Target, a DUF1844 domain-containing protein from Nostocales (possibly a single domain of it): MVNYVPTFLGSVQKAIACTPNNNPNTEAYTQEVLPAARKIRQLAEELGKNQPSTEQMKEAISLLVKIFEVKQVDMEERRERLEEILNIHQLQNTFPEIMSSLKEPILI

Starting nanobody, with residues numbered sequentially along the chain: QVQLVESGGGLVQAGGSLRLSCAASGRDSIPIQMGWFRQAPGKERDIVAAIKTIPGDTYYADSVKGRFTISRDNAKNTVYLQMNSLKPEDTAVYYCNARAVDLGSGPRYDSWGQGTQVTVSS

All structures and effects on binding described here were computed, and none was tested experimentally.

## Step 1: positions 52 and 57

Lys52→His with Asp57→Arg, both in the binder's CDR2, was predicted to weaken binding. The variant could not be placed reliably on the target. Lys52 had hydrogen-bonded to the backbone of target Ser101 and Glu104, a reach the shorter histidine may have lacked, while Asp57 had rested against target Met75. The starting nanobody remained the working design.

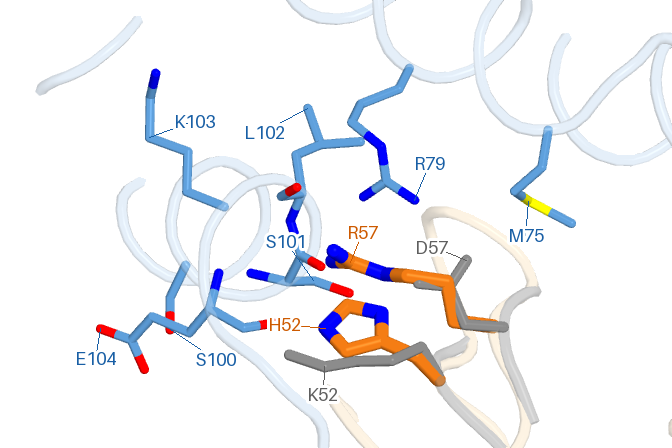
Lys52→His and Asp57→Arg are overlaid on the earlier pose near target Met75, Arg79, Ser101 and Glu104, with old side chains gray, new ones orange and target residues blue. In every panel, a dashed line is a polar contact in that particular model; the discussion ignores those that don't recur across predictions.

## Step 2: positions 54 and 55

Ile54→Val with Pro55→Leu in CDR2 gave a better predicted binder, which became the working design. Valine kept the contact with target Ile98 and the backbone hydrogen bond to Ser101, but gave up Val65 and Leu102. Leucine lost proline's backbone hydrogen bond to target Arg78, yet still lay against Met75, Arg78 and Leu102 and also reached Arg79. The pair may have shared this largely nonpolar surface more comfortably.

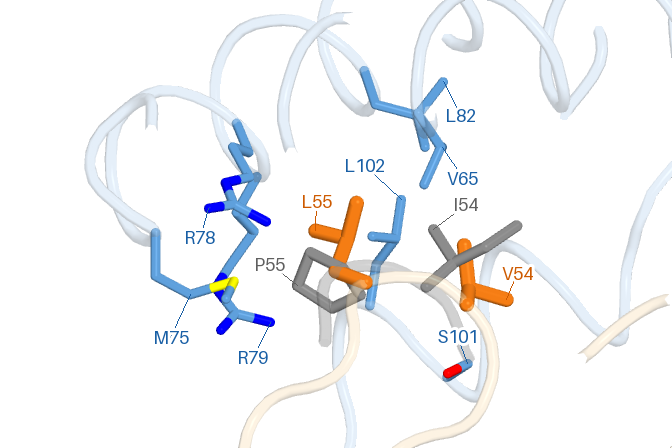
Ile54→Val and Pro55→Leu are shown with target Val65, Met75, Arg78, Arg79, Ser101 and Leu102.

## Step 3: positions 54 and 57

Val54→His with Asp57→Leu was predicted to be highly damaging and was dropped. No dependable complex emerged. Histidine put a polar ring where valine had met target Ile98, and leucine could not keep the salt bridge that Asp57 made with target Arg79 in the working design. Either change could have been responsible.

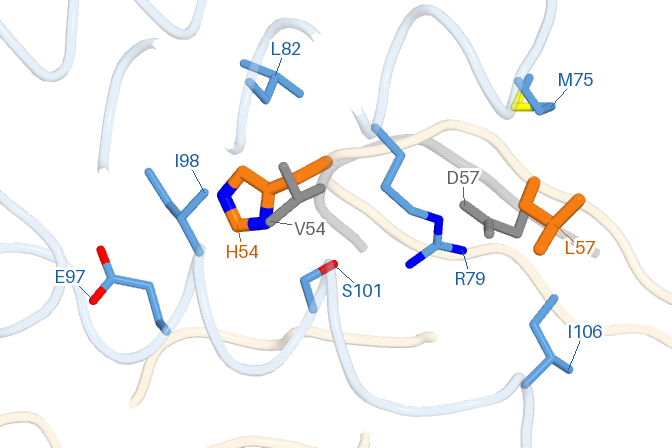
Val54→His and Asp57→Leu appear with target Met75, Arg79, Ile98 and Ser101.

## Step 4: positions 50, 53 and 108

Ala50→Asn and Thr53→Gly in CDR2, with Arg108→Pro in CDR3, were predicted to impair binding severely and were discarded. The binding mode became uncertain. Ala50 and Thr53 had only grazed target Ile106 and Ser101, respectively, whereas Arg108 had formed a salt bridge with target Glu104. Losing that charge pair was one plausible cause, as was altered loop shape from glycine and proline.

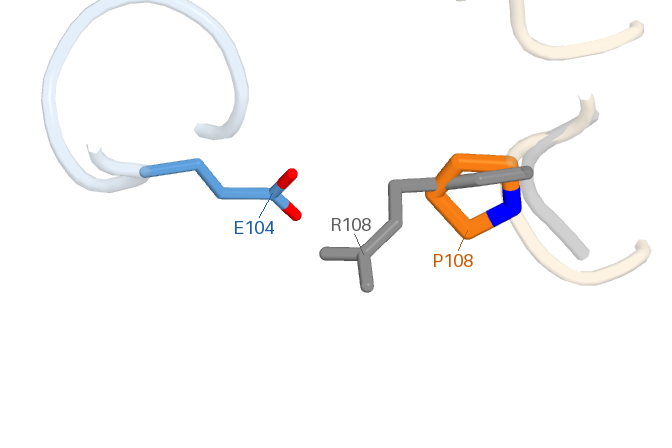
Arg108→Pro is superimposed on the earlier pose beside target Glu104.

## Step 5: positions 54, 57 and 59

Combining Val54→Ala, Asp57→Arg and Tyr59→Asp in CDR2 produced a much poorer predicted binder, which was set aside. Its position on the target was unresolved. Alanine offered less surface to target Ile98, arginine brought a like charge toward target Arg79, and aspartate replaced the ring that had covered target Ile106 and Ile108. Each was a plausible mismatch.

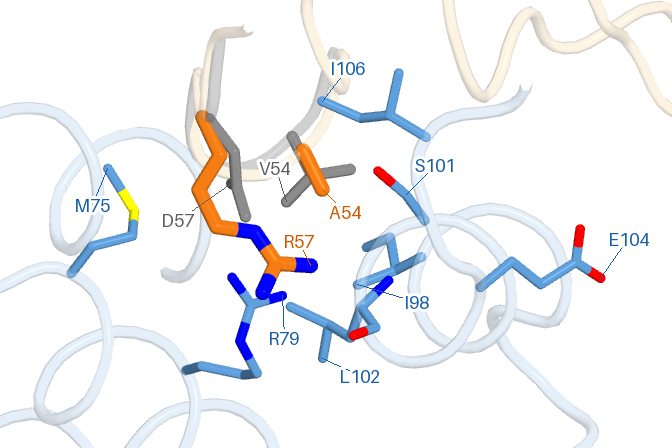
Asp57→Arg and Val54→Ala are laid onto the earlier pose near target Met75, Arg79, Ile98 and Ser101.

## Step 6: positions 52, 99 and 108

Lys52→Asn, with Arg99→Lys and Arg108→Lys in CDR3, was predicted to weaken binding greatly and was not kept. No trustworthy pose was found. Arg99 had leaned on target Leu107 and Arg108 had paired with target Glu104; both swaps preserved charge but changed shape. Asparagine, like histidine earlier, may have been too short for Lys52's hydrogen bonds to the target backbone.

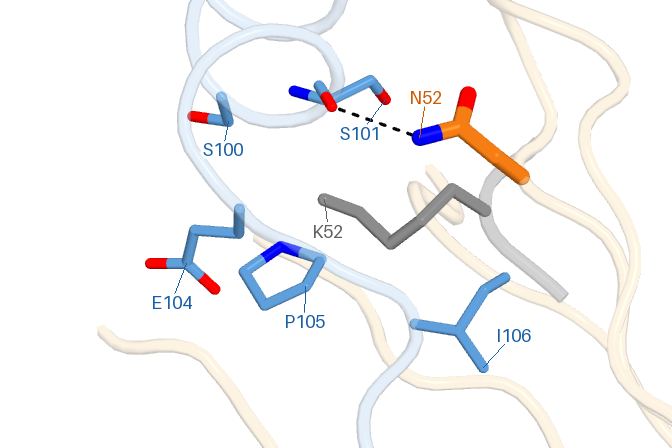
Lys52→Asn is shown among target Ser101, Glu104 and Ile106.

## Step 7: position 55

Leu55→Tyr alone was predicted to be very damaging, so leucine stayed. The variant had no well-defined placement. Leucine had nestled among target Met75, Arg78, Arg79 and Leu102. Since the smaller proline had also been accommodated there, tyrosine's long, rigid, hydroxyl-tipped side chain was probably too large for the site.

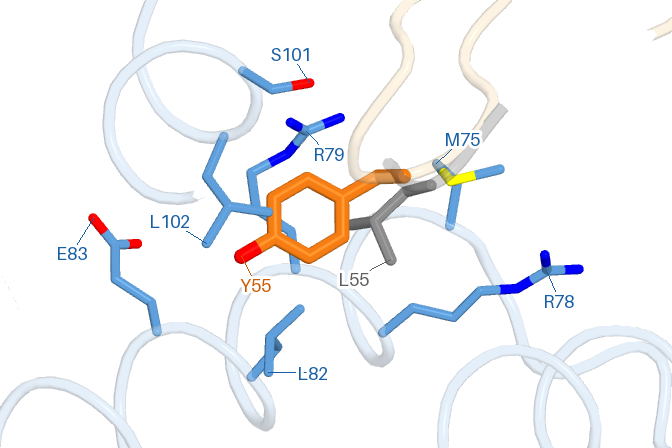
Leu55→Tyr is overlaid on the earlier pose with target Met75, Arg78, Arg79 and Leu102.

## Step 8: positions 30, 50 and 101

Ile30→Phe in CDR1, Ala50→Met in CDR2 and Val101→Phe in CDR3 were together predicted to strengthen binding greatly, and all entered the working design. Phe30 retained isoleucine's contact with target Glu97, and Met50 settled against target Ile106, which alanine had only brushed. Phe101 spread across target Pro96, Glu97 and Ser100, where valine had met only Glu97. Binder Thr53 also gained a hydrogen bond to target Ser101. The larger nonpolar side chains probably filled gaps at the interface.

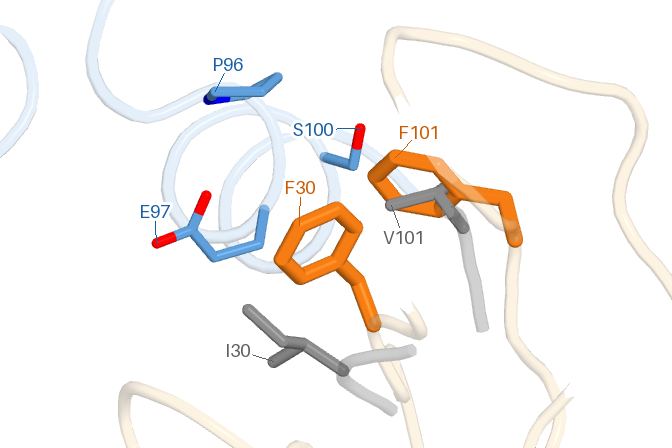
Val101→Phe and Ile30→Phe are shown against target Pro96, Glu97 and Ser100.

## Step 9: position 101

The single mutation Phe101→Tyr gave a far poorer predicted binder and was rejected. Tyrosine formed hydrogen bonds to target Ser100 and Glu104 but lost contact with Pro96. Meanwhile, the hydrogen bonds from binder Arg108 to target Ser100 and from binder Thr53 to target Ser101 disappeared. The hydroxyl may have drawn the ring off Pro96 and competed with Arg108, so that its new bonds came at the expense of existing interactions.

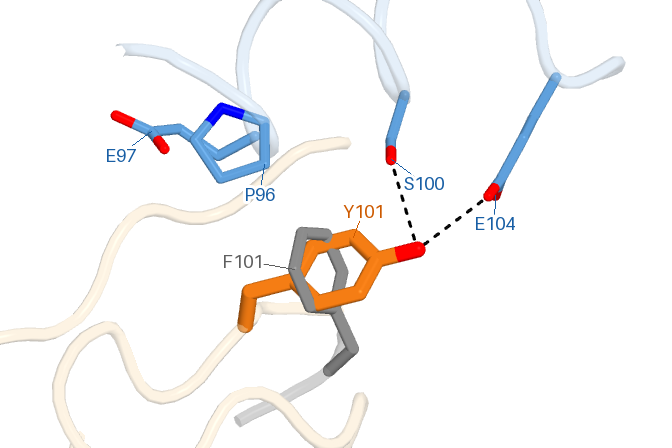
Phe101→Tyr appears with target Pro96, Glu97, Ser100 and Glu104.

## Step 10: positions 33 and 59

Gln33→Ile in CDR1 with Tyr59→Ile was predicted to impair binding sharply, leaving the working design unchanged. The complex could not be modeled with confidence. Gln33 had touched target Ile106 and hydrogen-bonded to the backbone of Leu107, which an isoleucine side chain cannot do. Tyr59 had spanned target Ile106 and Ile108. Both mutations may therefore have loosened the hold on the target's C-terminal tail.

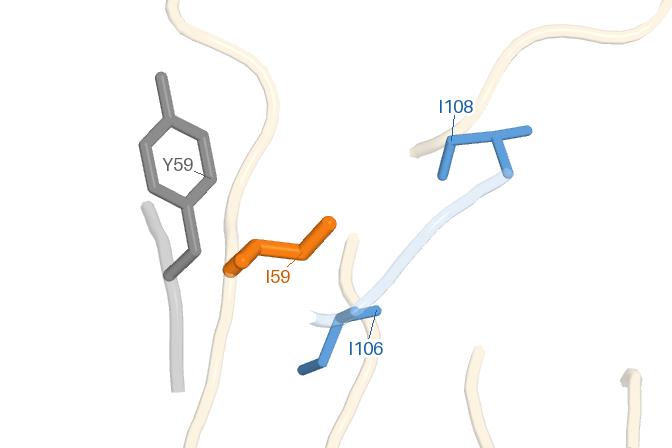
Tyr59→Ile is shown beside target Ile106 and Ile108.

## Step 11: positions 54 and 101

Restoring two starting residues through Val54→Ile and Phe101→Val was predicted to be strongly damaging, and neither was kept. Isoleucine contacted target Ile98 and Leu102 but lost the backbone hydrogen bond to Ser101. Val101 only skimmed target Glu97, leaving Pro96 and Ser100 behind. Both the missing bond and the reduced coverage could have contributed.

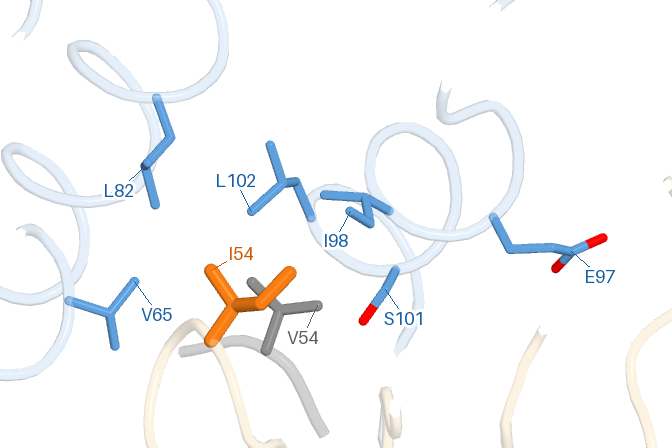
Val54→Ile is shown with target Ile98, Ser101 and Leu102.

## Step 12: positions 50, 55 and 99

Met50→Ala, Leu55→Pro and Arg99→Lys made a much poorer predicted binder and were discarded. Alanine withdrew almost entirely from target Ile106. Proline regained its backbone hydrogen bond to target Arg78 but lost Val65, which leucine reached in this working design. Lysine still touched target Leu107. Reduced nonpolar contact at binder positions 50 and 55 was a reasonable explanation, though neither was tested alone.

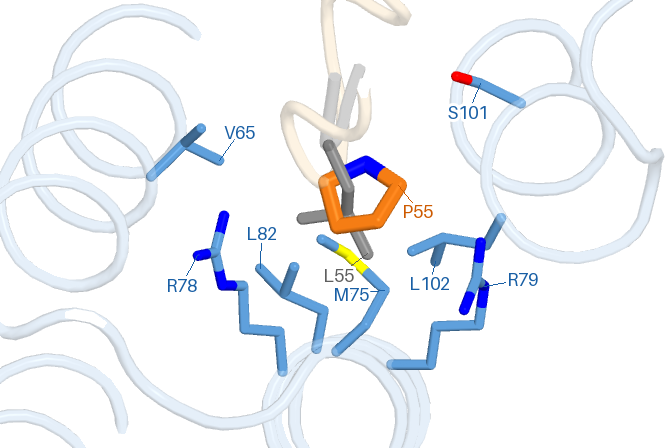
Leu55→Pro appears among target Val65, Met75, Arg78, Arg79 and Leu102.

## Step 13: position 54

On its own, Val54→Ile was predicted to weaken binding drastically, so valine was retained. No reliable pose remained to show what became of its contacts with target Ile98 and Ser101. Isoleucine had been accommodated in the starting nanobody and had still given a defined pose in step 11, so any crowding from its extra carbon probably depended on the surrounding residues.

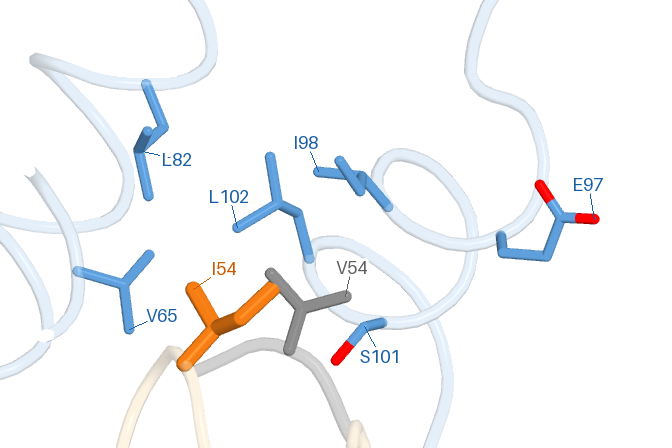
Val54→Ile is shown near target Val65, Ile98, Ser101 and Leu102.

## Step 14: positions 53, 59 and 108

Thr53→Glu, Tyr59→Arg and Arg108→Gly were predicted to impair binding heavily and were not carried forward. The variant's placement was uncertain. Thr53 had hydrogen-bonded to target Ser101, and Tyr59 had covered target Ile106 and Ile108, a nonpolar surface probably ill-suited to a charge. Glycine removed the side chain that had bonded to target Ser100 and Glu104. These effects could not be separated.

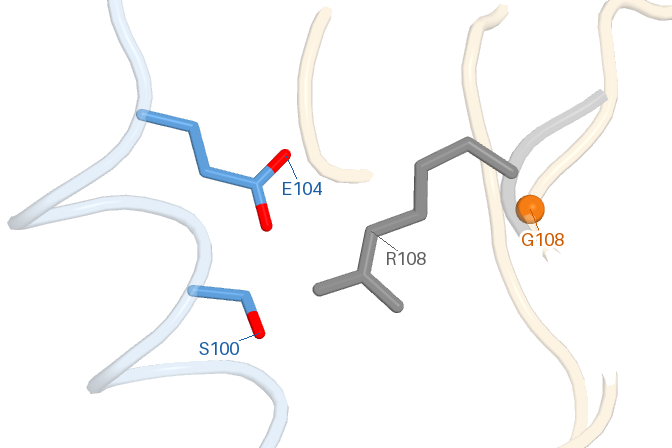
Arg108→Gly is superimposed on the earlier pose with target Ser100 and Glu104.

## Step 15: position 107

Pro107→Glu in CDR3 was predicted to be advantageous and joined the working design. Neither residue made steady contact with the target. Elsewhere, binder Leu103 came to rest on target Glu97, and binder Thr53 lost its hydrogen bond to target Ser101. These shifts did not explain the gain, which may have come from a change in loop flexibility or overall charge.

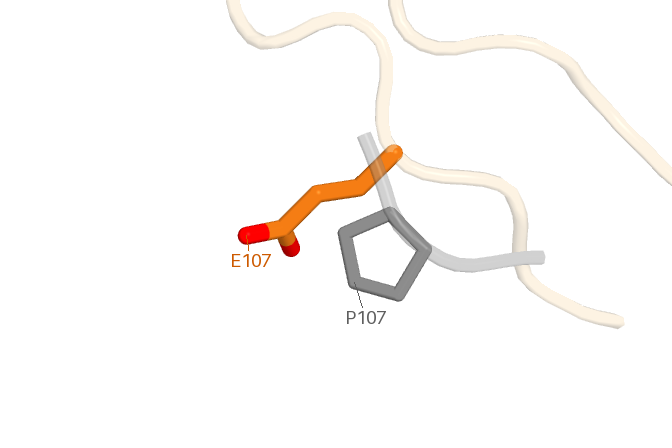
Pro107→Glu is shown with no target residue near enough to be drawn.

## Step 16: positions 55, 56 and 103

Leu55→Pro and Gly56→Lys in CDR2, with Leu103→Pro in CDR3, were predicted to be highly damaging and were dropped. Pro55 kept leucine's neighbors and hydrogen-bonded to target Arg78. Where glycine had grazed target Met75, Lys56 touched Val65 and formed a salt bridge with Glu69, but binder framework Arg72 lost its own bridge to Glu69. Pro103 left target Glu97, and binder Val54 slid from target Ile98 and Ser101 toward Val65. The new charge pair apparently just replaced an old one while nearby packing suffered.

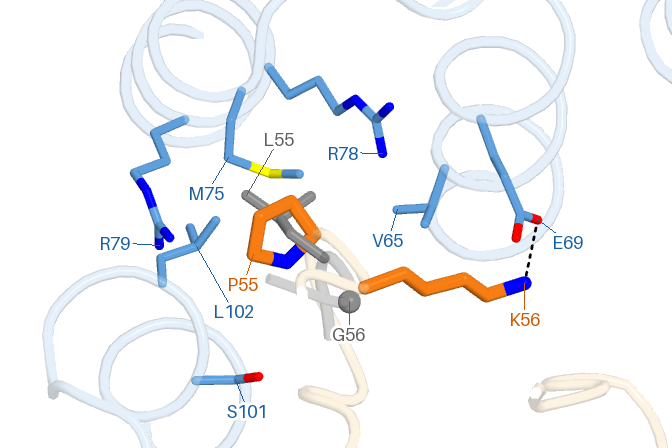
Leu55→Pro and Gly56→Lys are shown with target Val65, Glu69, Met75 and Arg78.

## Step 17: positions 54 and 57

A far poorer predicted binder resulted from Val54→Leu with Asp57→Asn, and it was set aside. The nanobody shifted on the target. Leucine met target Val65 and Leu102 instead of Ile98 and Ser101, losing the backbone hydrogen bond. Neutral asparagine gave up the salt bridge to target Arg79 and only brushed Met75 and Ile106. Binder Lys52 no longer sat near the like-charged Arg79, but any relief apparently failed to offset those losses.

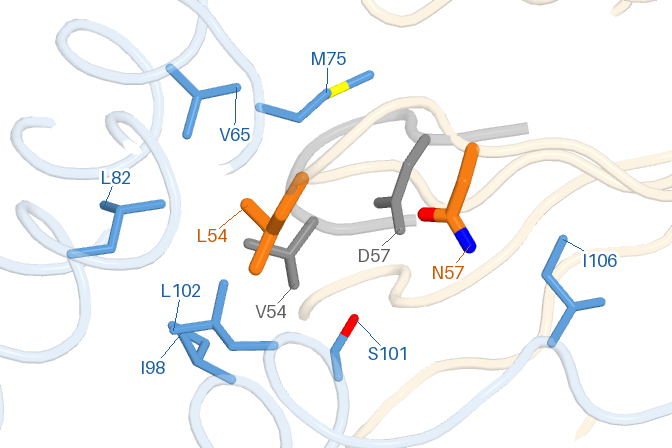
Val54→Leu and Asp57→Asn appear with target Val65, Met75, Ile98, Ser101, Leu102 and Ile106.

## Step 18: positions 57, 99 and 101

Asp57→Arg, Arg99→Ile and Phe101→Ile were predicted to weaken binding greatly and were rejected. No credible pose was obtained. Arg57 reversed the charge that had paired with target Arg79, Ile99 shortened the side chain lying on target Leu107, and Ile101 removed the ring covering target Pro96, Glu97 and Ser100. Any of these might have contributed.

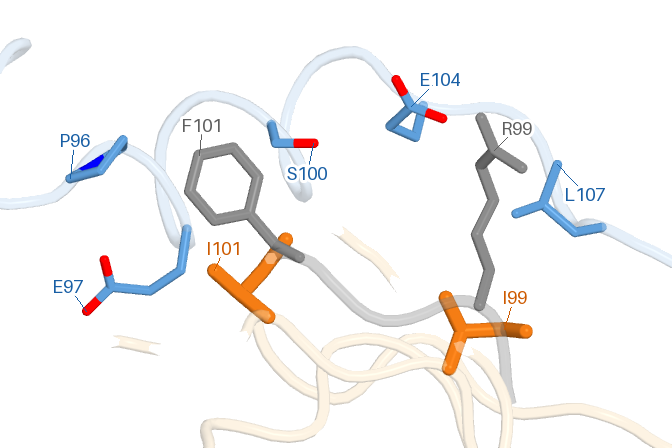
Phe101→Ile and Arg99→Ile are shown with target Pro96, Glu97, Ser100 and Leu107.

## What the predictions favored

The best design came from step 15 and carried Ile30→Phe, Ala50→Met, Ile54→Val, Pro55→Leu, Val101→Phe and Pro107→Glu. It was a far better predicted binder than the starting nanobody, with a confidently modeled interface.

Final sequence: QVQLVESGGGLVQAGGSLRLSCAASGRDSFPIQMGWFRQAPGKERDIVAMIKTVLGDTYYADSVKGRFTISRDNAKNTVYLQMNSLKPEDTAVYYCNARAFDLGSGERYDSWGQGTQVTVSS

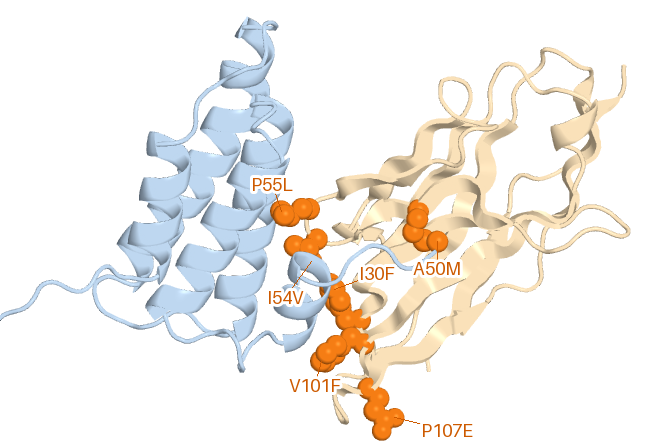
The whole final complex is shown with the target pale blue, the binder pale orange and the side chains that differ from the start as orange spheres.

Against the target's helices, the predictions favored closely sized nonpolar side chains: binder Val54 at target Ile98 and Ser101, binder Leu55 among target Met75, Arg78, Arg79 and Leu102, and binder Phe101 over target Pro96, Glu97 and Ser100. Isoleucine at 54 and tyrosine at 55 or 101 were each enough to impair predicted binding sharply. Away from the contact surface, glutamate was preferred to proline at binder position 107.

Along the target's tail, from Ile106 to Ile108, the favored design supplied broad contact through Ile47, Met50, Tyr59 and Arg99. Binder Gln33 hydrogen-bonded to the backbone of target Leu107, and binder Lys52 to that of target Ser101 and Glu104. Complementary charges completed the interface, with binder Asp57, Arg72 and Arg108 paired to target Arg79, Glu69 and Glu104, respectively.

Every variant that replaced binder Gln33, Lys52, Asp57, Tyr59, Arg99 or Arg108 was a poorer predicted binder, although always with other mutations present. Overall, the predictions favored keeping these residues, filling nearby gaps with nonpolar side chains, and avoiding new polar groups that competed for partners already engaged.